Interviewer: What surface does this nanobody cover on its target, a precorrin-2 dehydrogenase/sirohydrochlorin ferrochelatase family protein from Lachnoclostridium edouardi?

The target sequence is: MRENHSYFPLFLSMEEKRFLFIGGGKVTARRLSALFSVLQEENGTKITVVSPKVLKEVENLENQGKLLWIKREFLDKDVENIDFVIAAADDISVNERAVKICREKGILVNDAGKKENCDFYFPAIAKKNDLIAGIIASGKNHKLAAKAGEAVRSLFGKITEEQDL

The starting nanobody is: QVQLVESGGGLVQAEGSLRLSCLVSGDVSGIDYIGWYRQAPGKQREFVARILGDGEISYADSVRGRFTISKDNSKKTLYLQMGSLQPEDTAVYYCRLNARKGYWGQGTQVTVSS

Predicted complex (target, then binder):
């Protein structure tokens, strides 16, 4: 697969969207942090994590009522009524099964272990007041995308301070 | 307007039992789950038990085998039967309903003396 795949950035309304994360490790935790950095409770966004185990920070989010943790292995039924699936299980065969089901049902999927299976990416996010930017480096260089996100966050700070002056 | 009202808390000796109730008032559609959480003094709120919209039930490991969640749709009431209670179960117990919006009850105190 050629790495020259075209990506078009869109801003998605979070209203009533349903996300399923398969796996509860570091990838899930980072992506949840990114998602919650832009979410507001009134959006009606529903987040489900299915995994036998999760990191403490994911469990804390469930205890706060911010997501639903289904403590078991992934089942095909879990993708029903889901808009976006993030396959981030440690077991590659689980991720491959999830991608296959999502393709059969026309559900958008991100495979954390195989970028060629991804319909979308989680960007590095910079947000200040009403300003939002998302940055990707073609899914190839997460460090570069993160570094660019930091620079944009700094720029947003400068722009909003200048308006106060 | 959706409201959740817990009842049935109280003081009980270790190894005792209590049954909590949560009355759901108002119209709610599209329920993702309904369940119980608890918060002990100085600790974060934690999951106890829930029933998903499809009827799937799950429990926290710390209560599995001791607590039983159930509901009565005709009475619009969620129950938590708590058996073999221990001092560690002392907490305020909250009813949670997650649908289009998330709703919390005011909580009911459960105190287990040793």
């Amino acid at each position: 697969m050629r790495e020259n795949h075209s990506y078009f950035p869109l801003f998605l309304s979070m209203e009533e969207k349903r996300f399923l994360f398969i796996g509860g490790g570091k990838v899930t935790a980072r992506r949840l942090s990114a998602l919650f950095s832009v979410l507001q409770e009134e959006n009606g966004t529903k987040i489900t994590v299915v995994s036998p185990k999760v990191l403490k920070e994911v469990e804390n989010l469930e205890n706060q009522g911010k997501l639903l943790w289904i403590k078991r292995e992934f089942l095909d039924k879990d993708v029903e009524n889901i808009d976006f699936v993030i396959a981030a299980a440690d077991d590659i065969s689980v991720n491959e099964r999830a991608v296959k089901i999502c393709r059969e049902k026309g559900i958008l999927v991100n495979d954390a272990g195989k970028k060629e299976n991804c319909d979308f990416y989680f960007p590095a996010i910079a947000k200040k007041n009403d300003l939002i930017a998302g940055i990707i480096a073609s899914g190839k260089n997460h460090k570069l995308a993160a570094k660019a996100g930091e620079a944009v966050r700094s720029l947003f700070g400068k722009i909003t301070e200048e308006q106060d002056l | 307007q959706v409201q959740l009202v817990e009842s049935g808390g109280g003081l009980v000796q270790a190894e005792g039992s209590l049954r909590l109730s949560c009355l759901v008032s108002g119209d709610v559609s599209g329920i993702d789950y309904i369940g119980w959480y608890r918060q002990a003094p100085g600790k974060q709120r934690e999951f106890v038990a829930r029933i998903l919209g499809d009827g799937e039930i799950s429990y926290a490991d710390s209560v599995r085998g001791r607590f039983t969640i159930s509901k009565d749709n005709s009475k619009k009431t969620l129950y938590l039967q708590m058996g073999s209670l221990q001092p560690e179960d002392t907490a305020v117990y909250y009813c949670r309903l997650n649908a289009r919006k998330g709703y919390w009850g005011q909580g009911t105190q459960v105190t287990v003396s040793s």

Designer: It covers a patch of strands, loops and helix, where the target's nonpolar L68 and I70 lie among charged residues such as R18, K46, E62 and K77. Numbering runs sequentially along each chain, without an antibody scheme. None of these binders has been made or assayed, so all structures and outcomes are predictions.

Interviewer: What does R100I do in the binder's CDR3?

Designer: It is predicted to be neutral. Isoleucine gives up arginine's packing and salt bridge with target E16 but keeps the backbone hydrogen bond to target K46, suggesting that the bridge adds little.

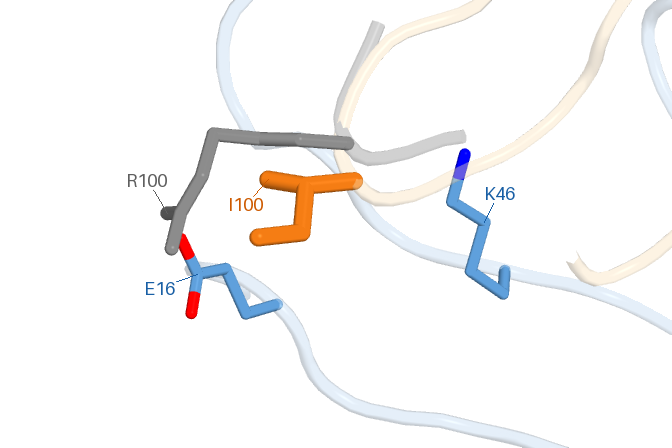
R100I beside target E16 and K46, with the old side chain gray, the new one orange and target residues blue. In every panel, a dashed line is a polar contact in that particular model; the description keeps to bonds found in a majority of the models.

Interviewer: And D32E, in CDR1?

Designer: The modelled interaction stays about the same. The longer acid trades a salt bridge with target R18 for a hydrogen bond to T48 and packing against L68, apparently an even exchange.

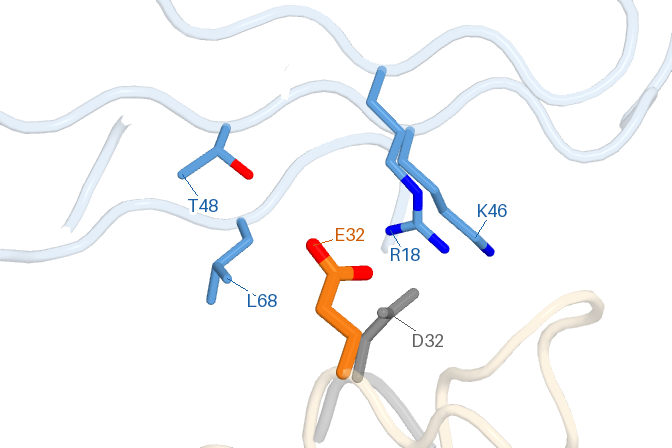
D32E with target R18, K46, T48 and L68.

Interviewer: What about R100F?

Designer: It comes out level in the prediction. Phenylalanine only grazes target G44 and K46, losing both the E16 contacts and the backbone bond without evident cost.

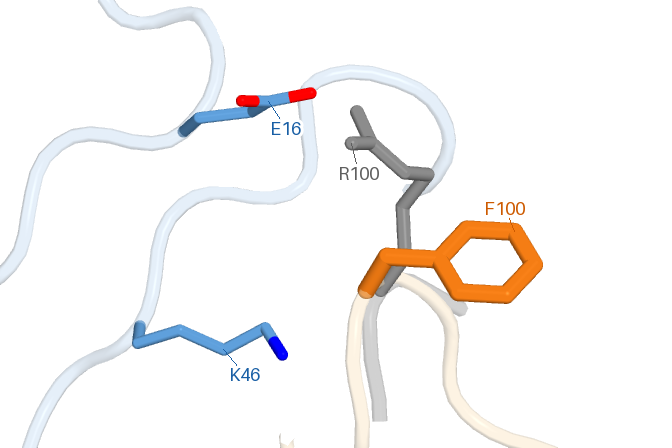
R100F with target E16 and K46.

Interviewer: How does D54T+E56N fare in CDR2?

Designer: The modelled interaction gets weaker. Binder D54 forms a salt bridge with target K77, and E56 with R72 and K77, whereas neither neutral replacement holds a contact. Binder D61 also loses its bridge to target K71. This basic patch probably favors acids, though the two changes cannot be judged separately.

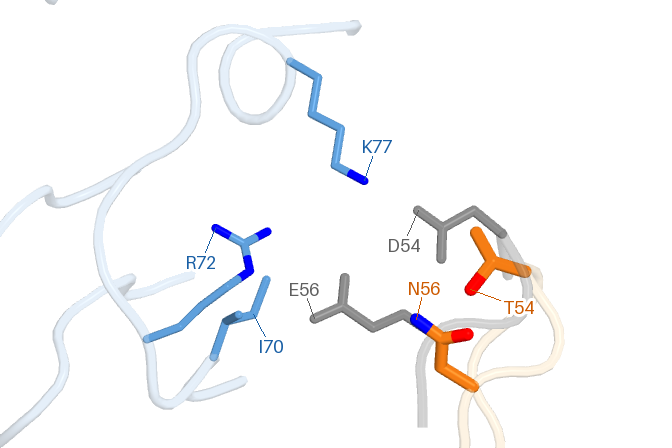
D54T+E56N with target I70, R72 and K77.

Interviewer: And D32E+L52I?

Designer: The pair is computed to make little difference. Binder E32 again swaps target R18 for T48 and L68, while isoleucine in CDR2 covers target L68 and I70 as leucine does. Added contacts, from binder R96 to target G65 and binder R100 to target E15, bring no clear gain.

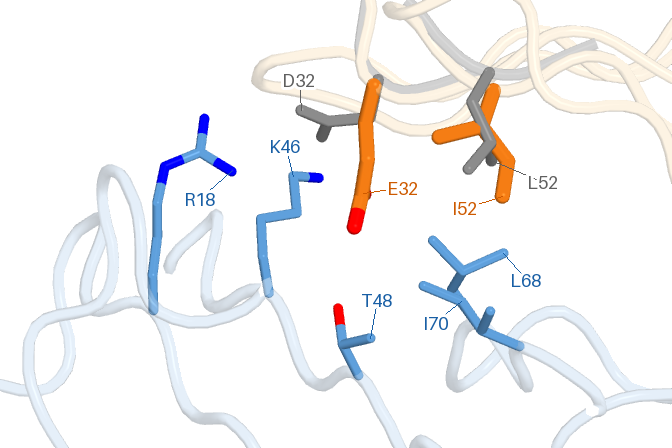
D32E+L52I with target R18, K46, T48, L68 and I70.

Interviewer: What happens with R50E in CDR2?

Designer: It is predicted to be strongly deleterious. Arginine pairs with target E62, rests against L68 and hydrogen-bonds to the W69 backbone. With glutamate, the binder cannot be placed reliably. Repulsion from E62 is a plausible cause.

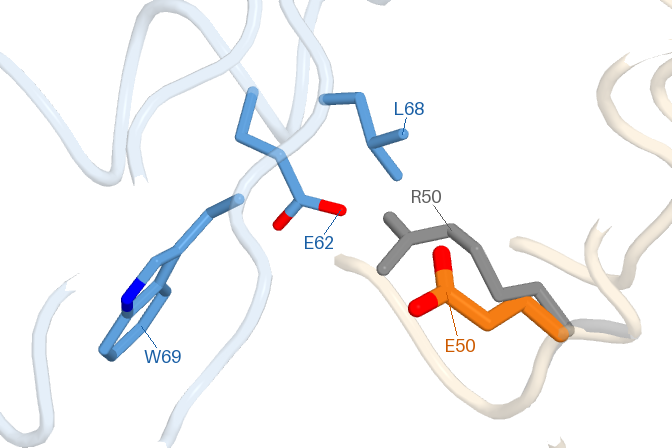
R50E laid onto the earlier design's pose, with target E62, L68 and W69.

Interviewer: And N98P in CDR3?

Designer: This candidate comes out behind in the prediction. Asparagine's hydrogen bond to target K46 disappears, as do the backbone bonds from binder A99 and R100 to that lysine. Proline makes no lasting contact in return, and its rigid ring may reshape the loop.

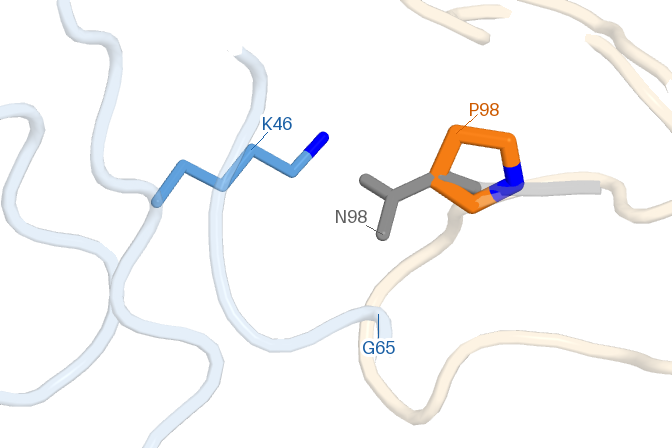
N98P with target K46 and G65.

Interviewer: What about A99W, next door?

Designer: Its predicted effect is neutral. The bond to target K46 comes from the backbone and survives the larger side chain. Binder R100 loses its bridge to target E16, which again looks dispensable.

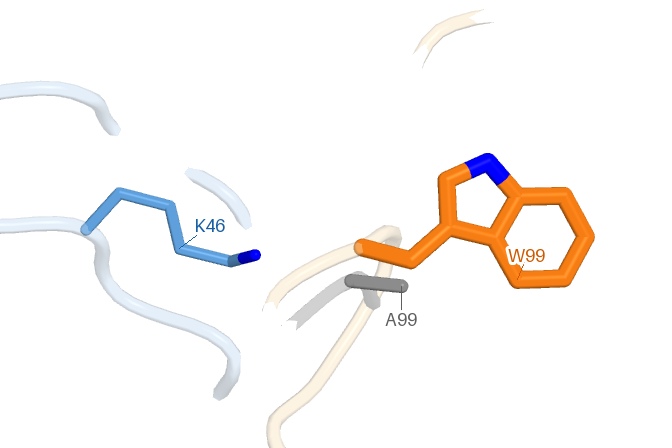
A99W with target K46.

Interviewer: And K101R?

Designer: The modelled interaction is essentially unchanged. Either basic side chain at this CDR3 position only brushes target K46. The starting design remains the current lead.

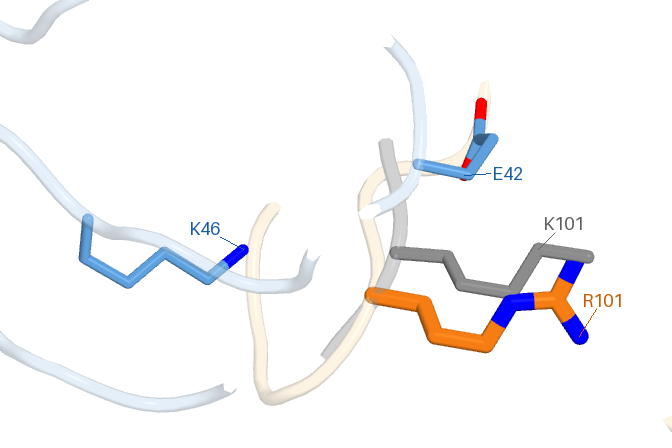
K101R with target E42 and K46.

Interviewer: How does N98W+R100Y fare?

Designer: The modelled interaction gets stronger, making this the current lead. Tryptophan replaces a hydrogen bond to target K46 with packing across G44, T45 and K46. Tyrosine drops arginine's contacts and merely skims G44. Binder D32 now also leans on K46, while binder A99 loses its bond there. The broad indole ring is a likely contributor, but no candidate isolates it.

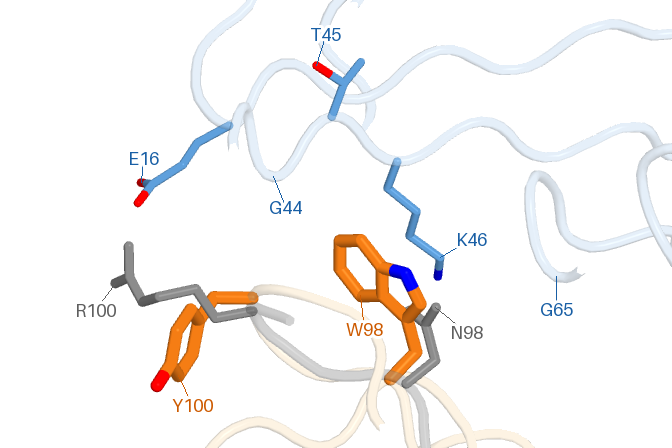
N98W+R100Y with target E16, G44, T45, K46 and G65.

Interviewer: On that background, what does E56I do?

Designer: It is computed to be highly unfavorable. The acid that bridges target R72 and K77 is gone, and no dependable binding arrangement emerges. A nonpolar side chain presumably leaves those charges without a partner.

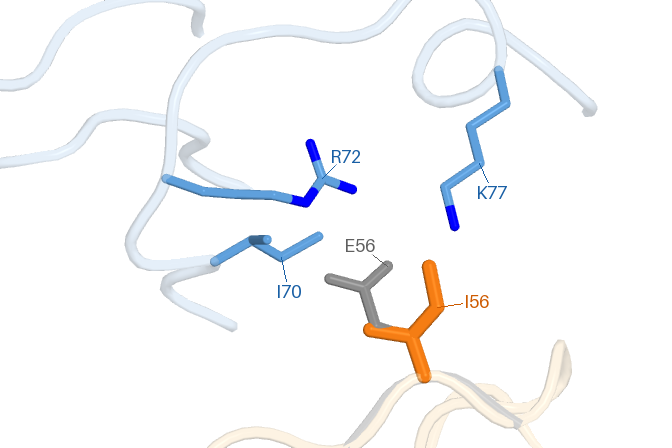
E56I laid onto the earlier design's pose, with target I70, R72 and K77.

Interviewer: And D32Q+Y33I in CDR1?

Designer: It falls behind the current lead in the prediction. Binder D32 bridges target R18 and K46 in that lead, while glutamine holds neither. Isoleucine retains tyrosine's contact with target L68, and binder W98 shifts from target T45 to L68. The lost charge, the lost ring or both could be responsible.

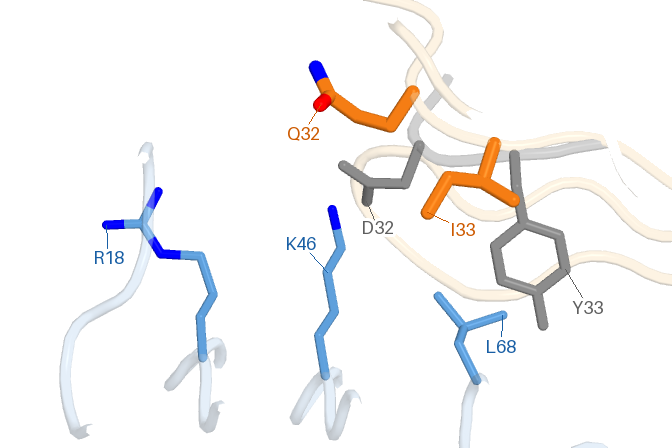
D32Q+Y33I with target R18, K46 and L68.

Interviewer: What about Y33F+D54Q?

Designer: The modelled interaction gets much weaker. Phenylalanine still sits against target L68, but glutamine hardly reaches target K77, and binder E56 loses its bridge to K77 too. Binder Y37 also loses its hydrogen bond to target E62. Disrupted charge pairing seems likely to matter, though removing the tyrosine hydroxyl may contribute.

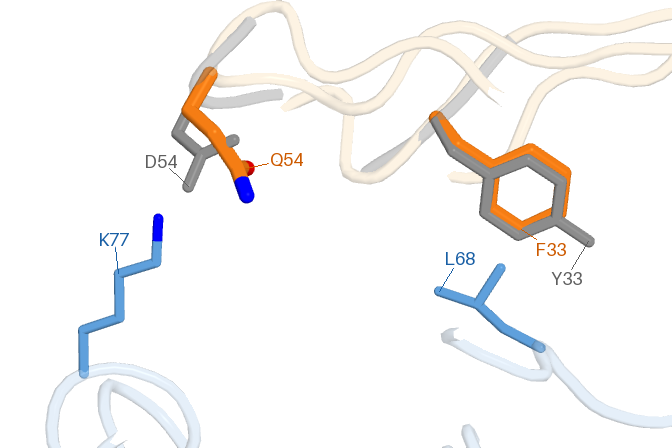
Y33F+D54Q with target L68 and K77.

Interviewer: What happens with R50N?

Designer: It comes out ahead in the prediction and joins the current lead. Asparagine gives up the links to target E62 and W69 and only brushes L68, while binder Y37 loses its hydrogen bond to E62. These losses do not explain the gain. Taken with R50E, the result suggests that this site can do without a positive charge but tolerates a negative one poorly.

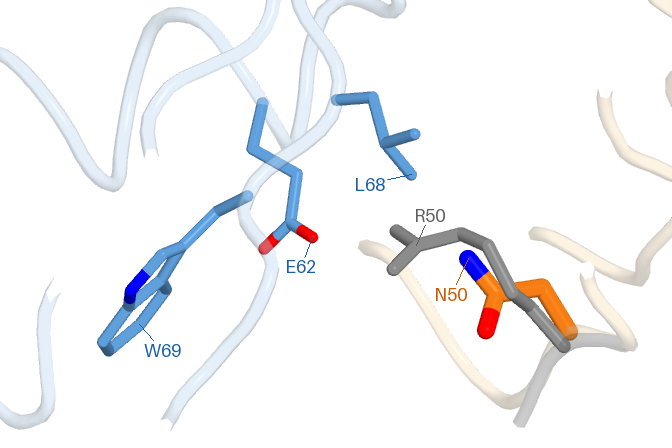
R50N with target E62, L68 and W69.

Interviewer: And G102S in CDR3?

Designer: That is predicted to be deleterious. Neither residue keeps contact with the target, and new framework contacts, binder R45 to target Q64 and binder E46 to target N63, do not account for the decline. The loop may need glycine's flexibility.

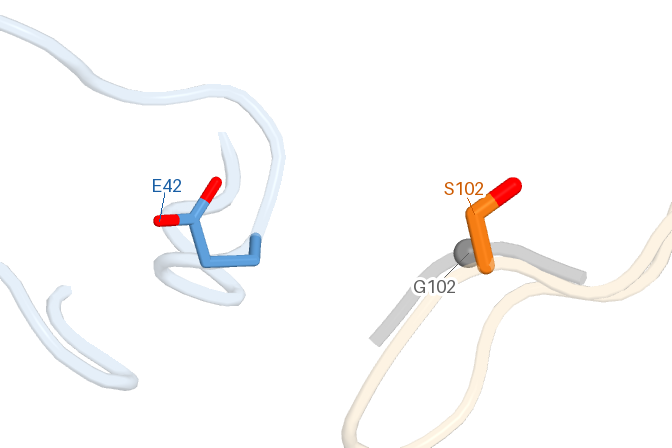
G102S with target E42.

Interviewer: What does Y100K do?

Designer: The change is computed to be favorable and is carried forward. Lysine, like tyrosine, only grazes target E16 and G44, so the contacts leave the reason open. Attraction to E16 is conceivable, but removing arginine's charge here is neutral in the starting design.

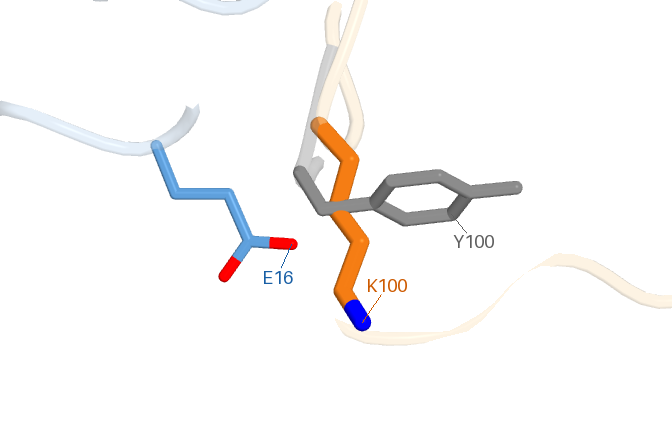
Y100K with target E16.

Interviewer: Which design is best overall?

Designer: The one carrying R50N+N98W+R100K relative to the start. It comes out far ahead of the start in the prediction, with a confidently modelled interface.

Its sequence is: QVQLVESGGGLVQAEGSLRLSCLVSGDVSGIDYIGWYRQAPGKQREFVANILGDGEISYADSVRGRFTISKDNSKKTLYLQMGSLQPEDTAVYYCRLWAKKGYWGQGTQVTVSS

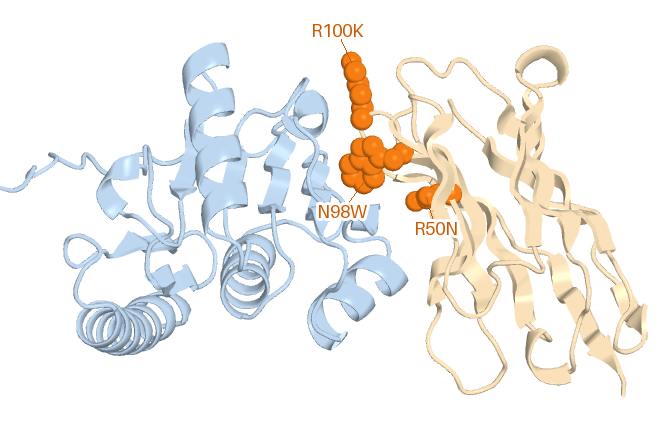
The whole final complex, with the target pale blue, the binder pale orange and the side chains of R50N+N98W+R100K as orange spheres.

Interviewer: So what does this target want from a binder?

Designer: The predictions favor acids at binder positions 54 and 56, facing target K77 and R72, and an acid at 32. Target L68 and I70 suit nonpolar cover, with leucine or isoleucine at binder 52 and Y33 alongside L68. Tryptophan at binder 98, spread over target G44 to K46, does well with lysine at 100, and neutral asparagine is preferred at 50. The framework also lines the interface, with binder Y37 and F47 at target E62 and N63, though no candidate varies them.

The predictions argue against neutralizing the CDR2 acids, placing glutamate at 50 near target E62, putting proline at 98, or replacing glycine 102 with serine. They also value salt bridges unequally: those to target E16 and E62 appear expendable, while those to R72 and K77 look worth preserving.